The surface this binder covers on its target, a bacterial COG4315 family predicted lipoprotein, has three parts: a leucine-rich helix near the N terminus, a short helical stretch presenting leucine, cysteine and phenylalanine, and loops that mix a tryptophan with polar and charged residues. The binder, an 83-residue minibinder, lays its third and fourth helices across them.

Target sequence: MKAANLAGLLLGAITGACGSVAPTVEPPKMAAIERAPGFVDARGMTLYVYDRDAPNQSNCDGLCAVFWPPLTASASSRPPAGWSLAARNDGSKQWAYQGRPLYTWTGDRKPGEGTGDGVDGVWQIARP

Starting binder sequence: MKKIIEALKYIIKHIPKDGPNYRSMKRRVERIIRRLERKEISSEEALERMEEIAIELGVEMMRGGASEEEVEKLYNKLLEKLD

Structure prediction before any mutation:
């Protein structure tokens, strides 16, 4: 058997395990992150926004999504004011705050960490 | 087996030496190499473990200031070694 493409191995081997959590019906909640309020997922992990996204449109696919797994929303979600559902290319829905799609960061290991802030100059902690 | 070991050695070469996880990552890669040479794990398992460490390498590179494009170039080089 030929060695598989590493990009394919990364995507295939971590499908469902790439830091994704089950889609949620309700928007993410706030917690203290580095002494200021920010949004966290259901596990308490810090959420981020990406400067190269468009309103309600993710531009983080492929390898980007390996490092920055999207915060998926249930198709049945009814977003409250200030929240929306961004469509992804695979048809899944992603939580967005004020039109900015939300992600976790694979480099964070435990709740309260915000180590993705400033990465590549285009990633920021998602704050109210 | 030989290409996998070569790729694993390439990963060690690129772990940021001044990063907080250098020693632990290096030890983990060296263990994979030893277990593969001793046939304690399969090539398939070694590839899975290599993939996990390659993701961690990408994270450490970006924490140290590397761009995603630089990480992708490293991953393409790893793929060339496996092909």
């Amino acid at each position: 058997m030929k060695a598989a493409n590493l990009a394919g191995l990364l995507l295939g081997a971590i499908t469902g395990a790439c830091g994704s959590v089950a889609p949620t019906v309700e928007p993410p909640k706030m917690a203290a992150i580095e002494r200021a309020p920010g949004f966290v997922d259901a596990r308490g992990m810090t959420l981020y926004v990406y400067d190269r996204d468009a309103p309600n449109q993710s531009n983080c696919d492929g390898l980007c999504a390996v490092f920055w797994p999207p915060l998926t929303a249930s198709a049945s979600s009814r977003p409250p004011a200030g929240w929306s559902l961004a469509a992804r290319n695979d048809g899944s829905k992603q939580w967005a705050y004020q039109g900015r799609p939300l992600y976790t960061w694979t480099g964070d290991r435990k709740p309260g960490e915000g180590t993705g802030d400033g990465v590549d100059g285009v990633w920021q902690i998602a704050r109210p | 087996m030989k290409k996998i070991i070569e790729a694993l050695k390439y990963i060690i070469k690129h772990i940021p030496k001044d990063g907080p996880n250098y020693r632990s990552m290096k030890r983990r890669v060296e263990r994979i190499i030893r277990r593969l040479e001793r046939k304690e794990i399969s090539s398939e398992e070694a590839l899975e473990r290599m993939e996990e460490i390659a993701i961690e390498l990408g994270v450490e590179m970006m924490r140290g200031g590397a761009s995603e494009e630089e990480v992708e170039k490293l991953y393409n080089k790893l793929l060339e070694k496996l092909d």

Nothing here is measured: the structures are computed, and each effect on binding reflects how a structure prediction model judges the interface. Every variant is built on, and compared with, the best design so far, and its edits carry forward only if it ranks higher.

## Glu37Lys and Met62Leu

Glu37Lys with Met62Leu leaves predicted binding essentially unchanged. Position 37, on helix 2, makes no lasting contact with either charge. On helix 3, leucine rests against the target's Phe67 and Trp105 as methionine does, so this aromatic patch seems to accept either hydrophobic side chain.

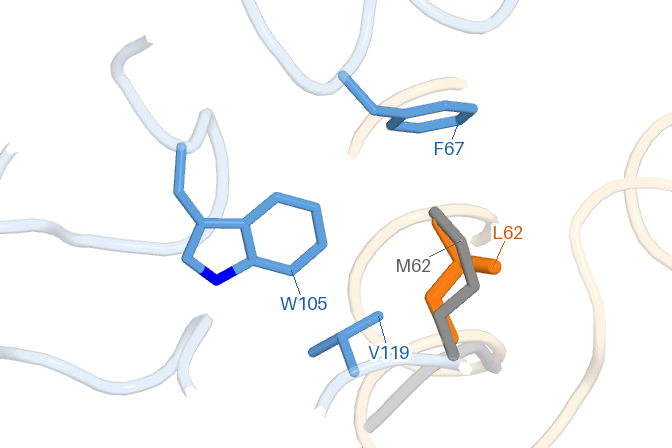
Met62Leu beside target Phe67, Trp105 and Val119, with the old side chain gray, the new one orange and target residues blue. Dashes in these pictures mark polar contacts in a single prediction; a bond that most other predictions lack is treated as absent in the text.

## Leu82Ile

The Leu82Ile variant ranks level with the starting design. Near the end of helix 4, leucine grazes target Ala3 and isoleucine grazes target Leu6 instead, which suggests a peripheral position.

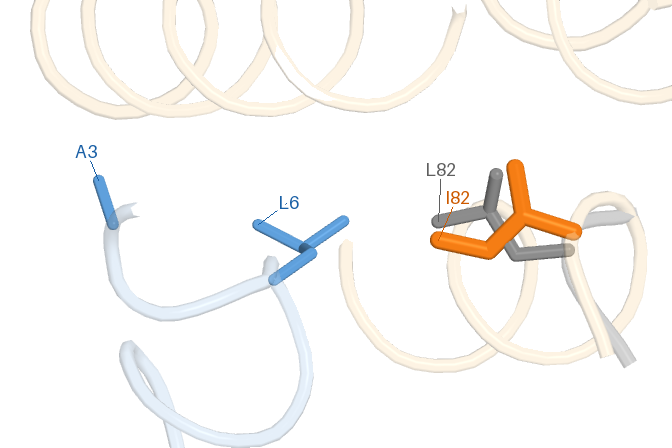
Leu82Ile with target Ala3 and Leu6.

## Tyr75Leu

With Tyr75Leu, predicted affinity holds steady. The tyrosine on helix 4 spans the target's Leu10, Leu63 and Phe67, while the smaller leucine keeps only Leu63. The contacts do not explain why that loss costs so little.

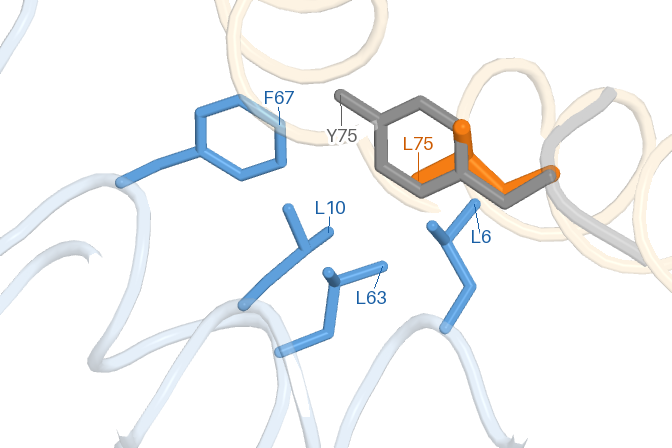
Tyr75Leu among target Leu6, Leu10, Leu63 and Phe67.

## Glu68Asp and Leu79Val

Combining Glu68Asp and Leu79Val makes predicted binding much weaker. Glu68, early in helix 4, lies against target Cys64 and hydrogen-bonds to its backbone; aspartate, a methylene shorter, loses the bond and only brushes that stretch. Further along, Val79 retains the contact with target Leu6 and adds Ala3. The lost reach at 68 is the likelier cause, though neither edit is isolated, and a new salt bridge from binder Glu56 to target Arg109 does not compensate.

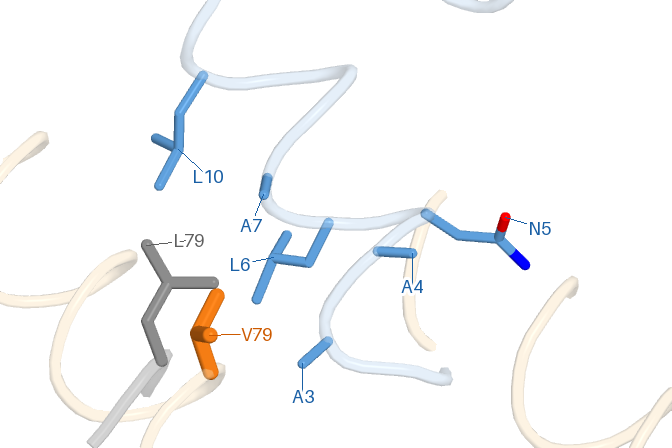
Leu79Val with target residues including Ala3, Leu6 and Leu10.

## Ile55Thr and Met62Leu

The variant carrying Ile55Thr and Met62Leu underperforms in silico. Ile55 on helix 3 sits against target Leu10, whereas threonine only skims target Phe67 and Thr106, and the binder settles differently. Leu62 keeps its aromatic partners and is tolerated in the earlier pairing, so I suspect the smaller, more polar side chain at 55.

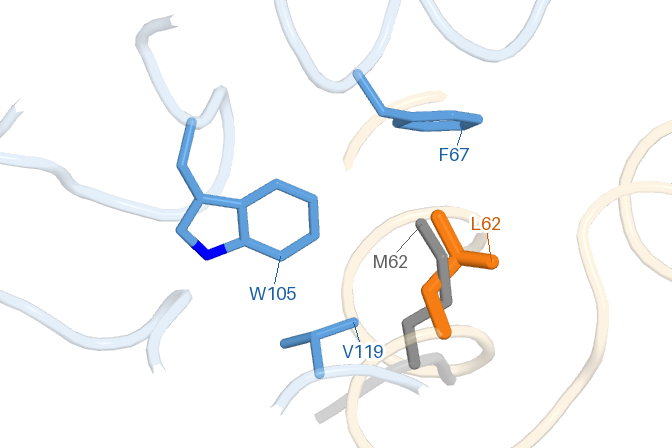
Met62Leu with target Phe67, Trp105 and Val119.

## Ser67Asp and Leu82Gln

When Ser67Asp joins Leu82Gln, predicted affinity decreases. Binder position 67, in the loop before helix 4, stays at the fringe of target Asp120, and Gln82 gives up leucine's faint contact with target Ala3. Repulsion between the aspartates is plausible, but so is a cost of making position 82 polar.

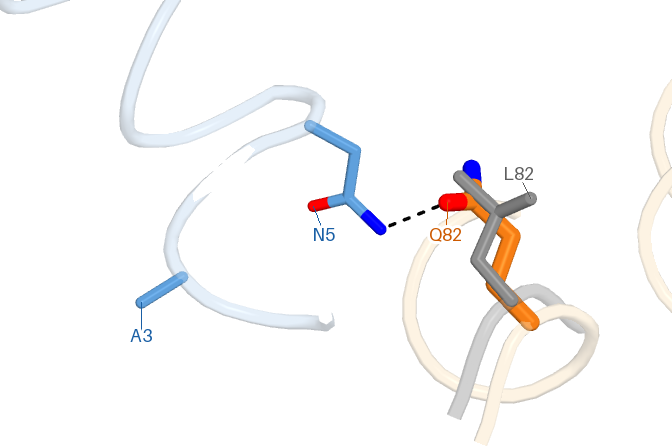
Leu82Gln with target Ala3 and Asn5.

## Val59Ser

Val59Ser is predicted to destabilize the complex severely. This helix 3 valine nestles among the target's Phe67, Trp105, Thr106 and Gly107, and with serine the binder can no longer be placed reliably. A small hydroxyl side chain probably cannot replace the close nonpolar fit against those aromatic rings.

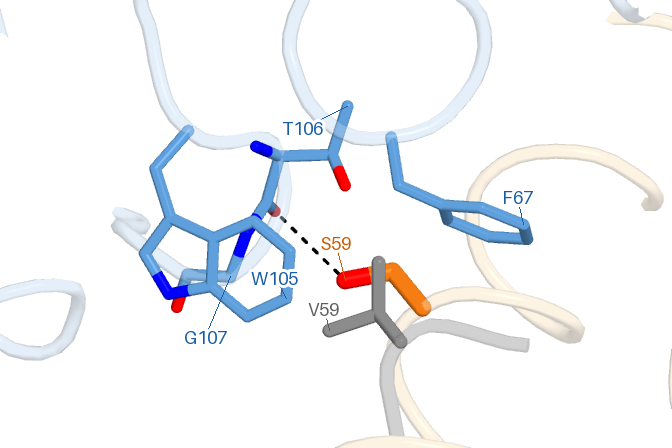
Val59Ser among target Phe67, Trp105, Thr106 and Gly107.

## Leu78Ile

Leu78Ile makes no appreciable difference to predicted binding. The helix 4 leucine leans on target Leu6 and isoleucine does not, so that contact appears dispensable.

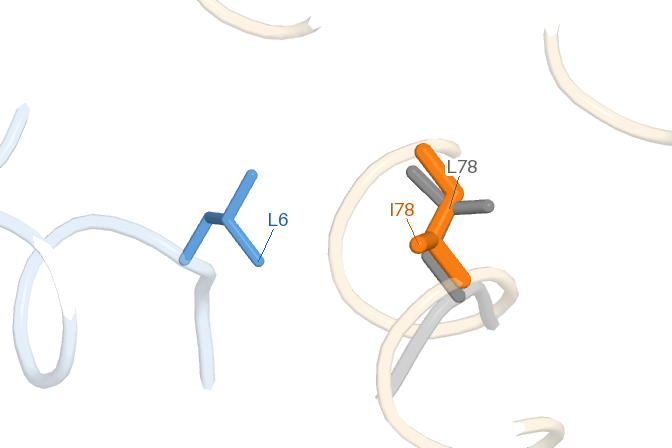
Leu78Ile with target Leu6.

## Glu51Leu and Gly58Glu

Together, Glu51Leu and Gly58Glu rank far lower. In the starting helix 3, Glu51 lies along target Leu9 and Leu10 and hydrogen-bonds to the Leu10 backbone, while Gly58 just meets target Phe67. The variant has no trustworthy placement from which to read new contacts. Forcing a charged side chain next to that ring, where glycine has none, could be the trouble, but the pair leaves this open.

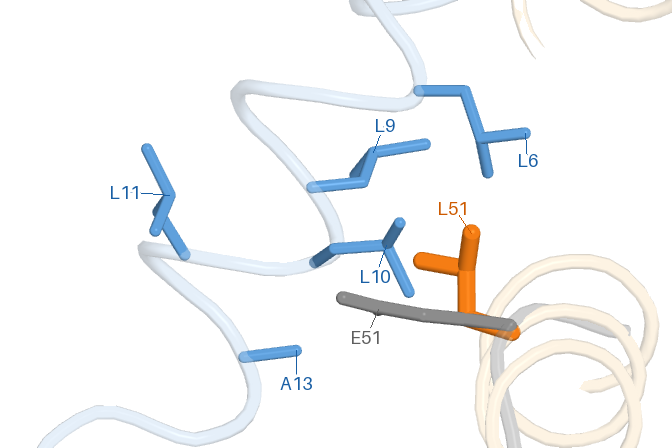
Glu51Leu, with the variant laid onto the earlier design's pose, beside target Leu6, Leu9, Leu10, Leu11 and Ala13.

## Glu51Val

Glu51Val performs on a par with the starting design in silico. Valine forfeits the backbone hydrogen bond but keeps target Leu9 and Leu10 and adds Ala13 as the binder repositions. Nonpolar contact with this greasy helix may make up for the bond.

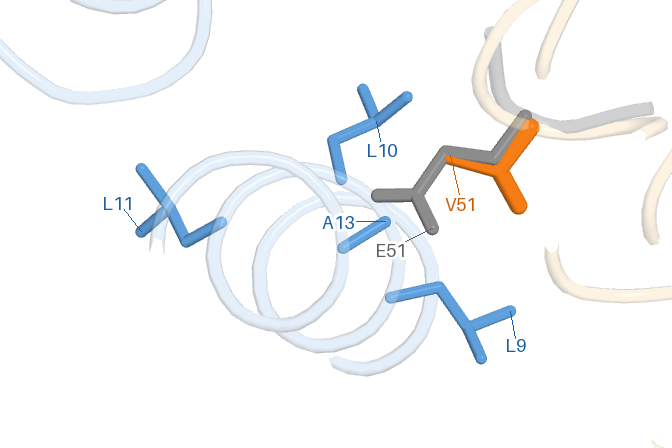
Glu51Val with target Leu9, Leu10, Leu11 and Ala13.

## Asn21His and Leu78Ile

For Asn21His with Leu78Ile, predicted affinity is about the same. Histidine, in a binder loop, settles against target Arg109, which asparagine hardly reaches. Ile78 again lets go of target Leu6, and binder Arg63 loses its hydrogen bond to target Thr115. These changes may cancel, or each may matter little.

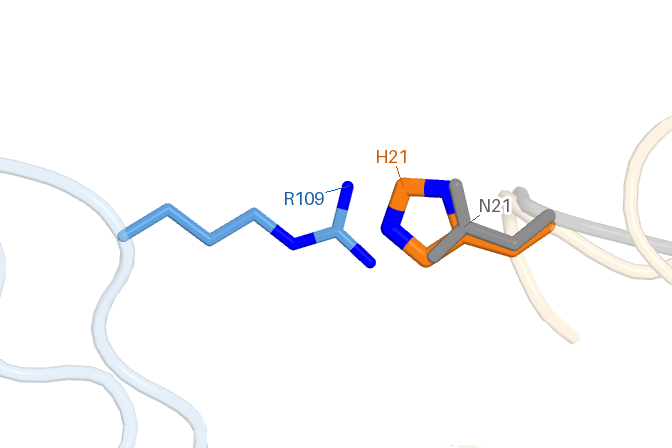
Asn21His with target Arg109.

## Glu51Tyr and Glu72Trp

Introducing Glu51Tyr and Glu72Trp sharply decreases predicted affinity. Tyr51 still meets target Leu10 but loses Leu9 and the backbone hydrogen bond. On helix 4, Trp72 keeps glutamate's contact with target Leu63 and adds Ala3. The binder moves on the target, perhaps to accommodate the bulky rings, though I cannot assign the loss to either one.

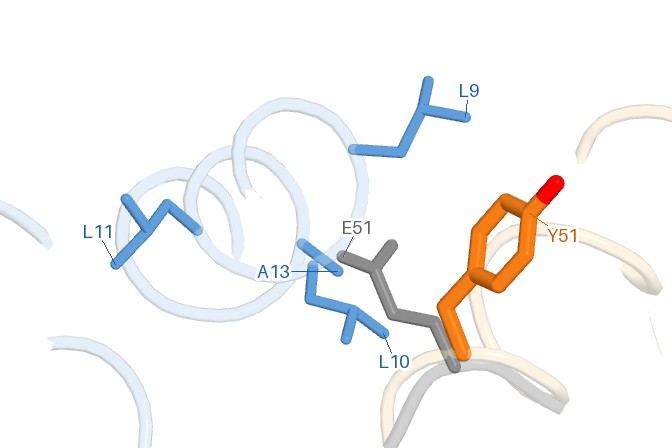
Glu51Tyr with target Leu9, Leu10, Leu11 and Ala13.

## Glu68Phe

With Glu68Phe, predicted binding is stronger, and this becomes the best design so far. Glutamate's hydrogen bond to target Cys64 goes, but the ring covers the target's Leu63, Cys64 and Phe67, and the residue's own backbone hydrogen-bonds to target Asp120. This largely nonpolar patch seems to reward a side chain that reaches and covers it, which also fits the poor showing of the variant with the short Asp68.

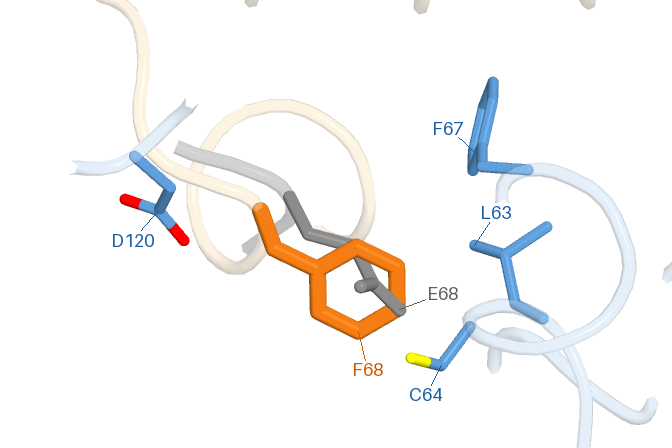
Glu68Phe among target Leu63, Cys64, Phe67 and Asp120.

## Asn76Arg

Added to the Phe68 design, Asn76Arg leaves the ranking about where it is. Arginine extends from helix 4 to target Leu10, where asparagine has no consistent partner, but the extra contact apparently contributes little.

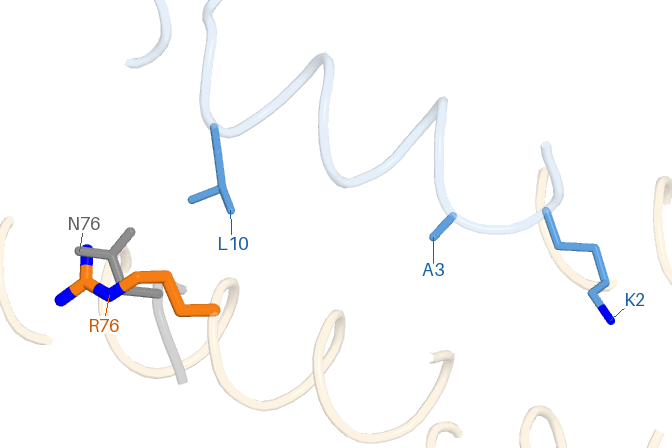
Asn76Arg with target Lys2, Ala3 and Leu10.

## Ser67Met and Val71Ala

Ser67Met plus Val71Ala is predicted to destabilize the complex. Methionine makes fuller contact with target Asp120 than serine does, and binder Glu69 gains a salt bridge to target Arg52. However, trimming Val71 on helix 4 removes its contact with target Phe67, and binder Tyr75 leaves that ring too. Uncovering the phenylalanine is my preferred explanation, although the loop edit may contribute.

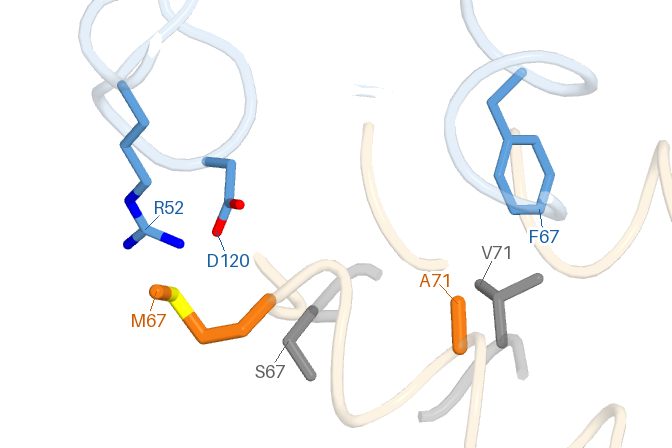
Ser67Met and Val71Ala with target Arg52, Phe67 and Asp120.

## Glu52Ser and Arg63Lys

The variant with Glu52Ser and Arg63Lys outperforms the Phe68 design in silico, so both helix 3 edits join the best design so far. Position 52 has no persistent contact before or after. Lys63 preserves arginine's hydrogen bond to the backbone of target Gly107, drops the one to Thr115, and lies against both residues. The slimmer lysine may fit this loop better, but the gain belongs to the pair.

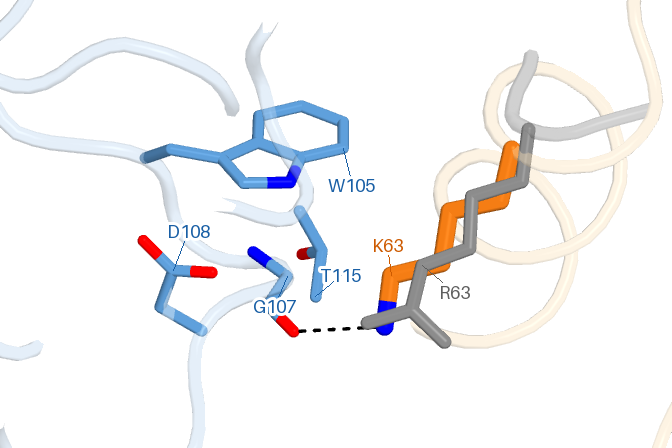
Arg63Lys with target Trp105, Gly107, Asp108 and Thr115.

## Glu56Asp and Asn76Asp

Glu56Asp and Asn76Asp have little effect on predicted affinity. These positions, on helices 3 and 4, make no sustained contact before or after, which is probably why aspartate is tolerated.

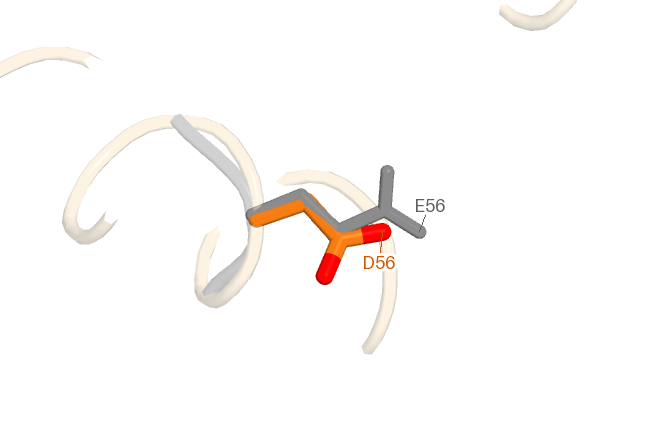
Glu56Asp, with no target residue near enough to draw.

## Glu44Val and Val59Tyr

Pairing Glu44Val with Val59Tyr gives far weaker predicted binding. Glu44, early in helix 3, does not engage the target, while Val59 fills the site formed by target Phe67, Trp105, Thr106 and Gly107. No dependable arrangement emerges for the variant. Tyrosine is probably too large for a site that also disfavors serine, though an effect of Val44 cannot be excluded.

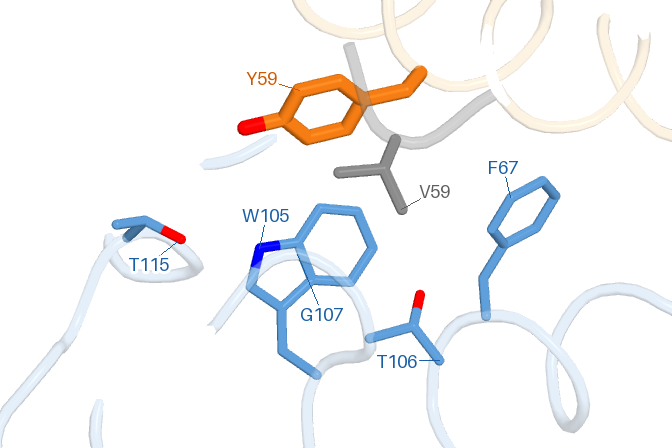
Val59Tyr with target Phe67, Trp105, Thr106, Gly107 and Thr115.

## Glu48Asp and Leu82Ile

Glu48Asp with Leu82Ile ranks alongside the best design so far. Neither original residue holds a contact in that design; now Asp48 on helix 3 brushes target Ala3, Ile82 rests on target Leu6, and binder Tyr75 picks up target Leu9. Extra contact with the N-terminal helix again seems to buy little.

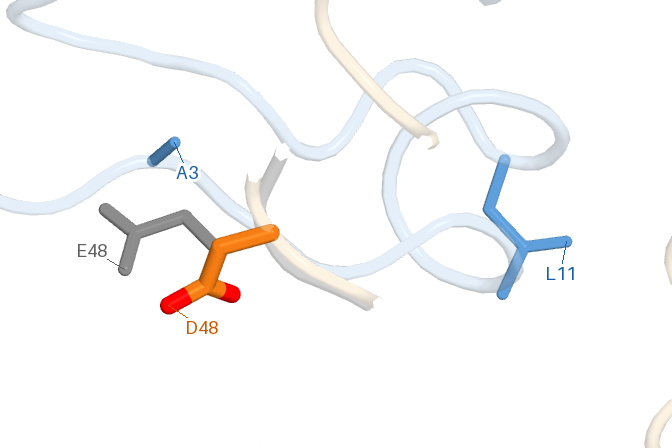
Glu48Asp with target Ala3 and Leu11.

## What this target wants

The best design overall carries Glu52Ser, Arg63Lys and Glu68Phe. It ranks far higher than the start, and its interface is predicted with confidence.

Final binder sequence: MKKIIEALKYIIKHIPKDGPNYRSMKRRVERIIRRLERKEISSEEALERMESIAIELGVEMMKGGASFEEVEKLYNKLLEKLD

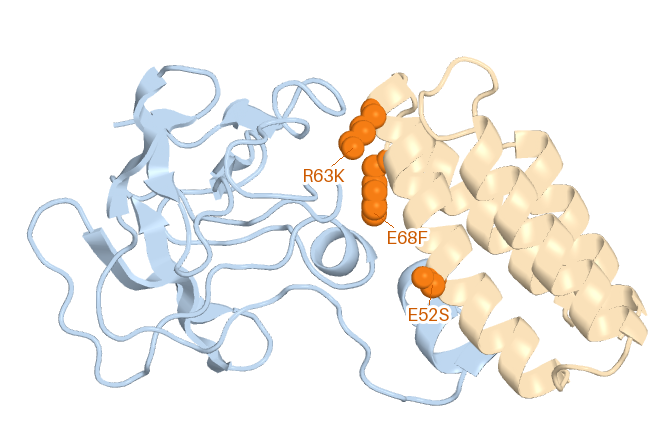
The final complex, with the target pale blue, the binder pale orange and side chains that differ from the start as orange spheres.

The predictions favor a close hydrophobic cover over the target's Phe67 and Trp105. On the binder, that means a compact valine at 59, methionine or leucine at 62, phenylalanine at 68 and probably valine at 71. Isoleucine at 55, which ends up against target Val66, also seems worth keeping. At the polar edge, they favor Lys63 bonding to the backbone of target Gly107, at least in company with Ser52.

Binder Tyr75 and Leu79 extend the interface onto the target's N-terminal leucines, where the predictions are more permissive, accepting Val51, Leu75, Ile78 or Ile82 without gain. The clearest thing to avoid is a small polar residue at 59. On the less certain evidence of paired edits, the predictions also disfavor a bulky ring at 59, large aromatics at 51 and 72 together, a charge in place of Gly58, and shorter side chains at 55, 68 or 71.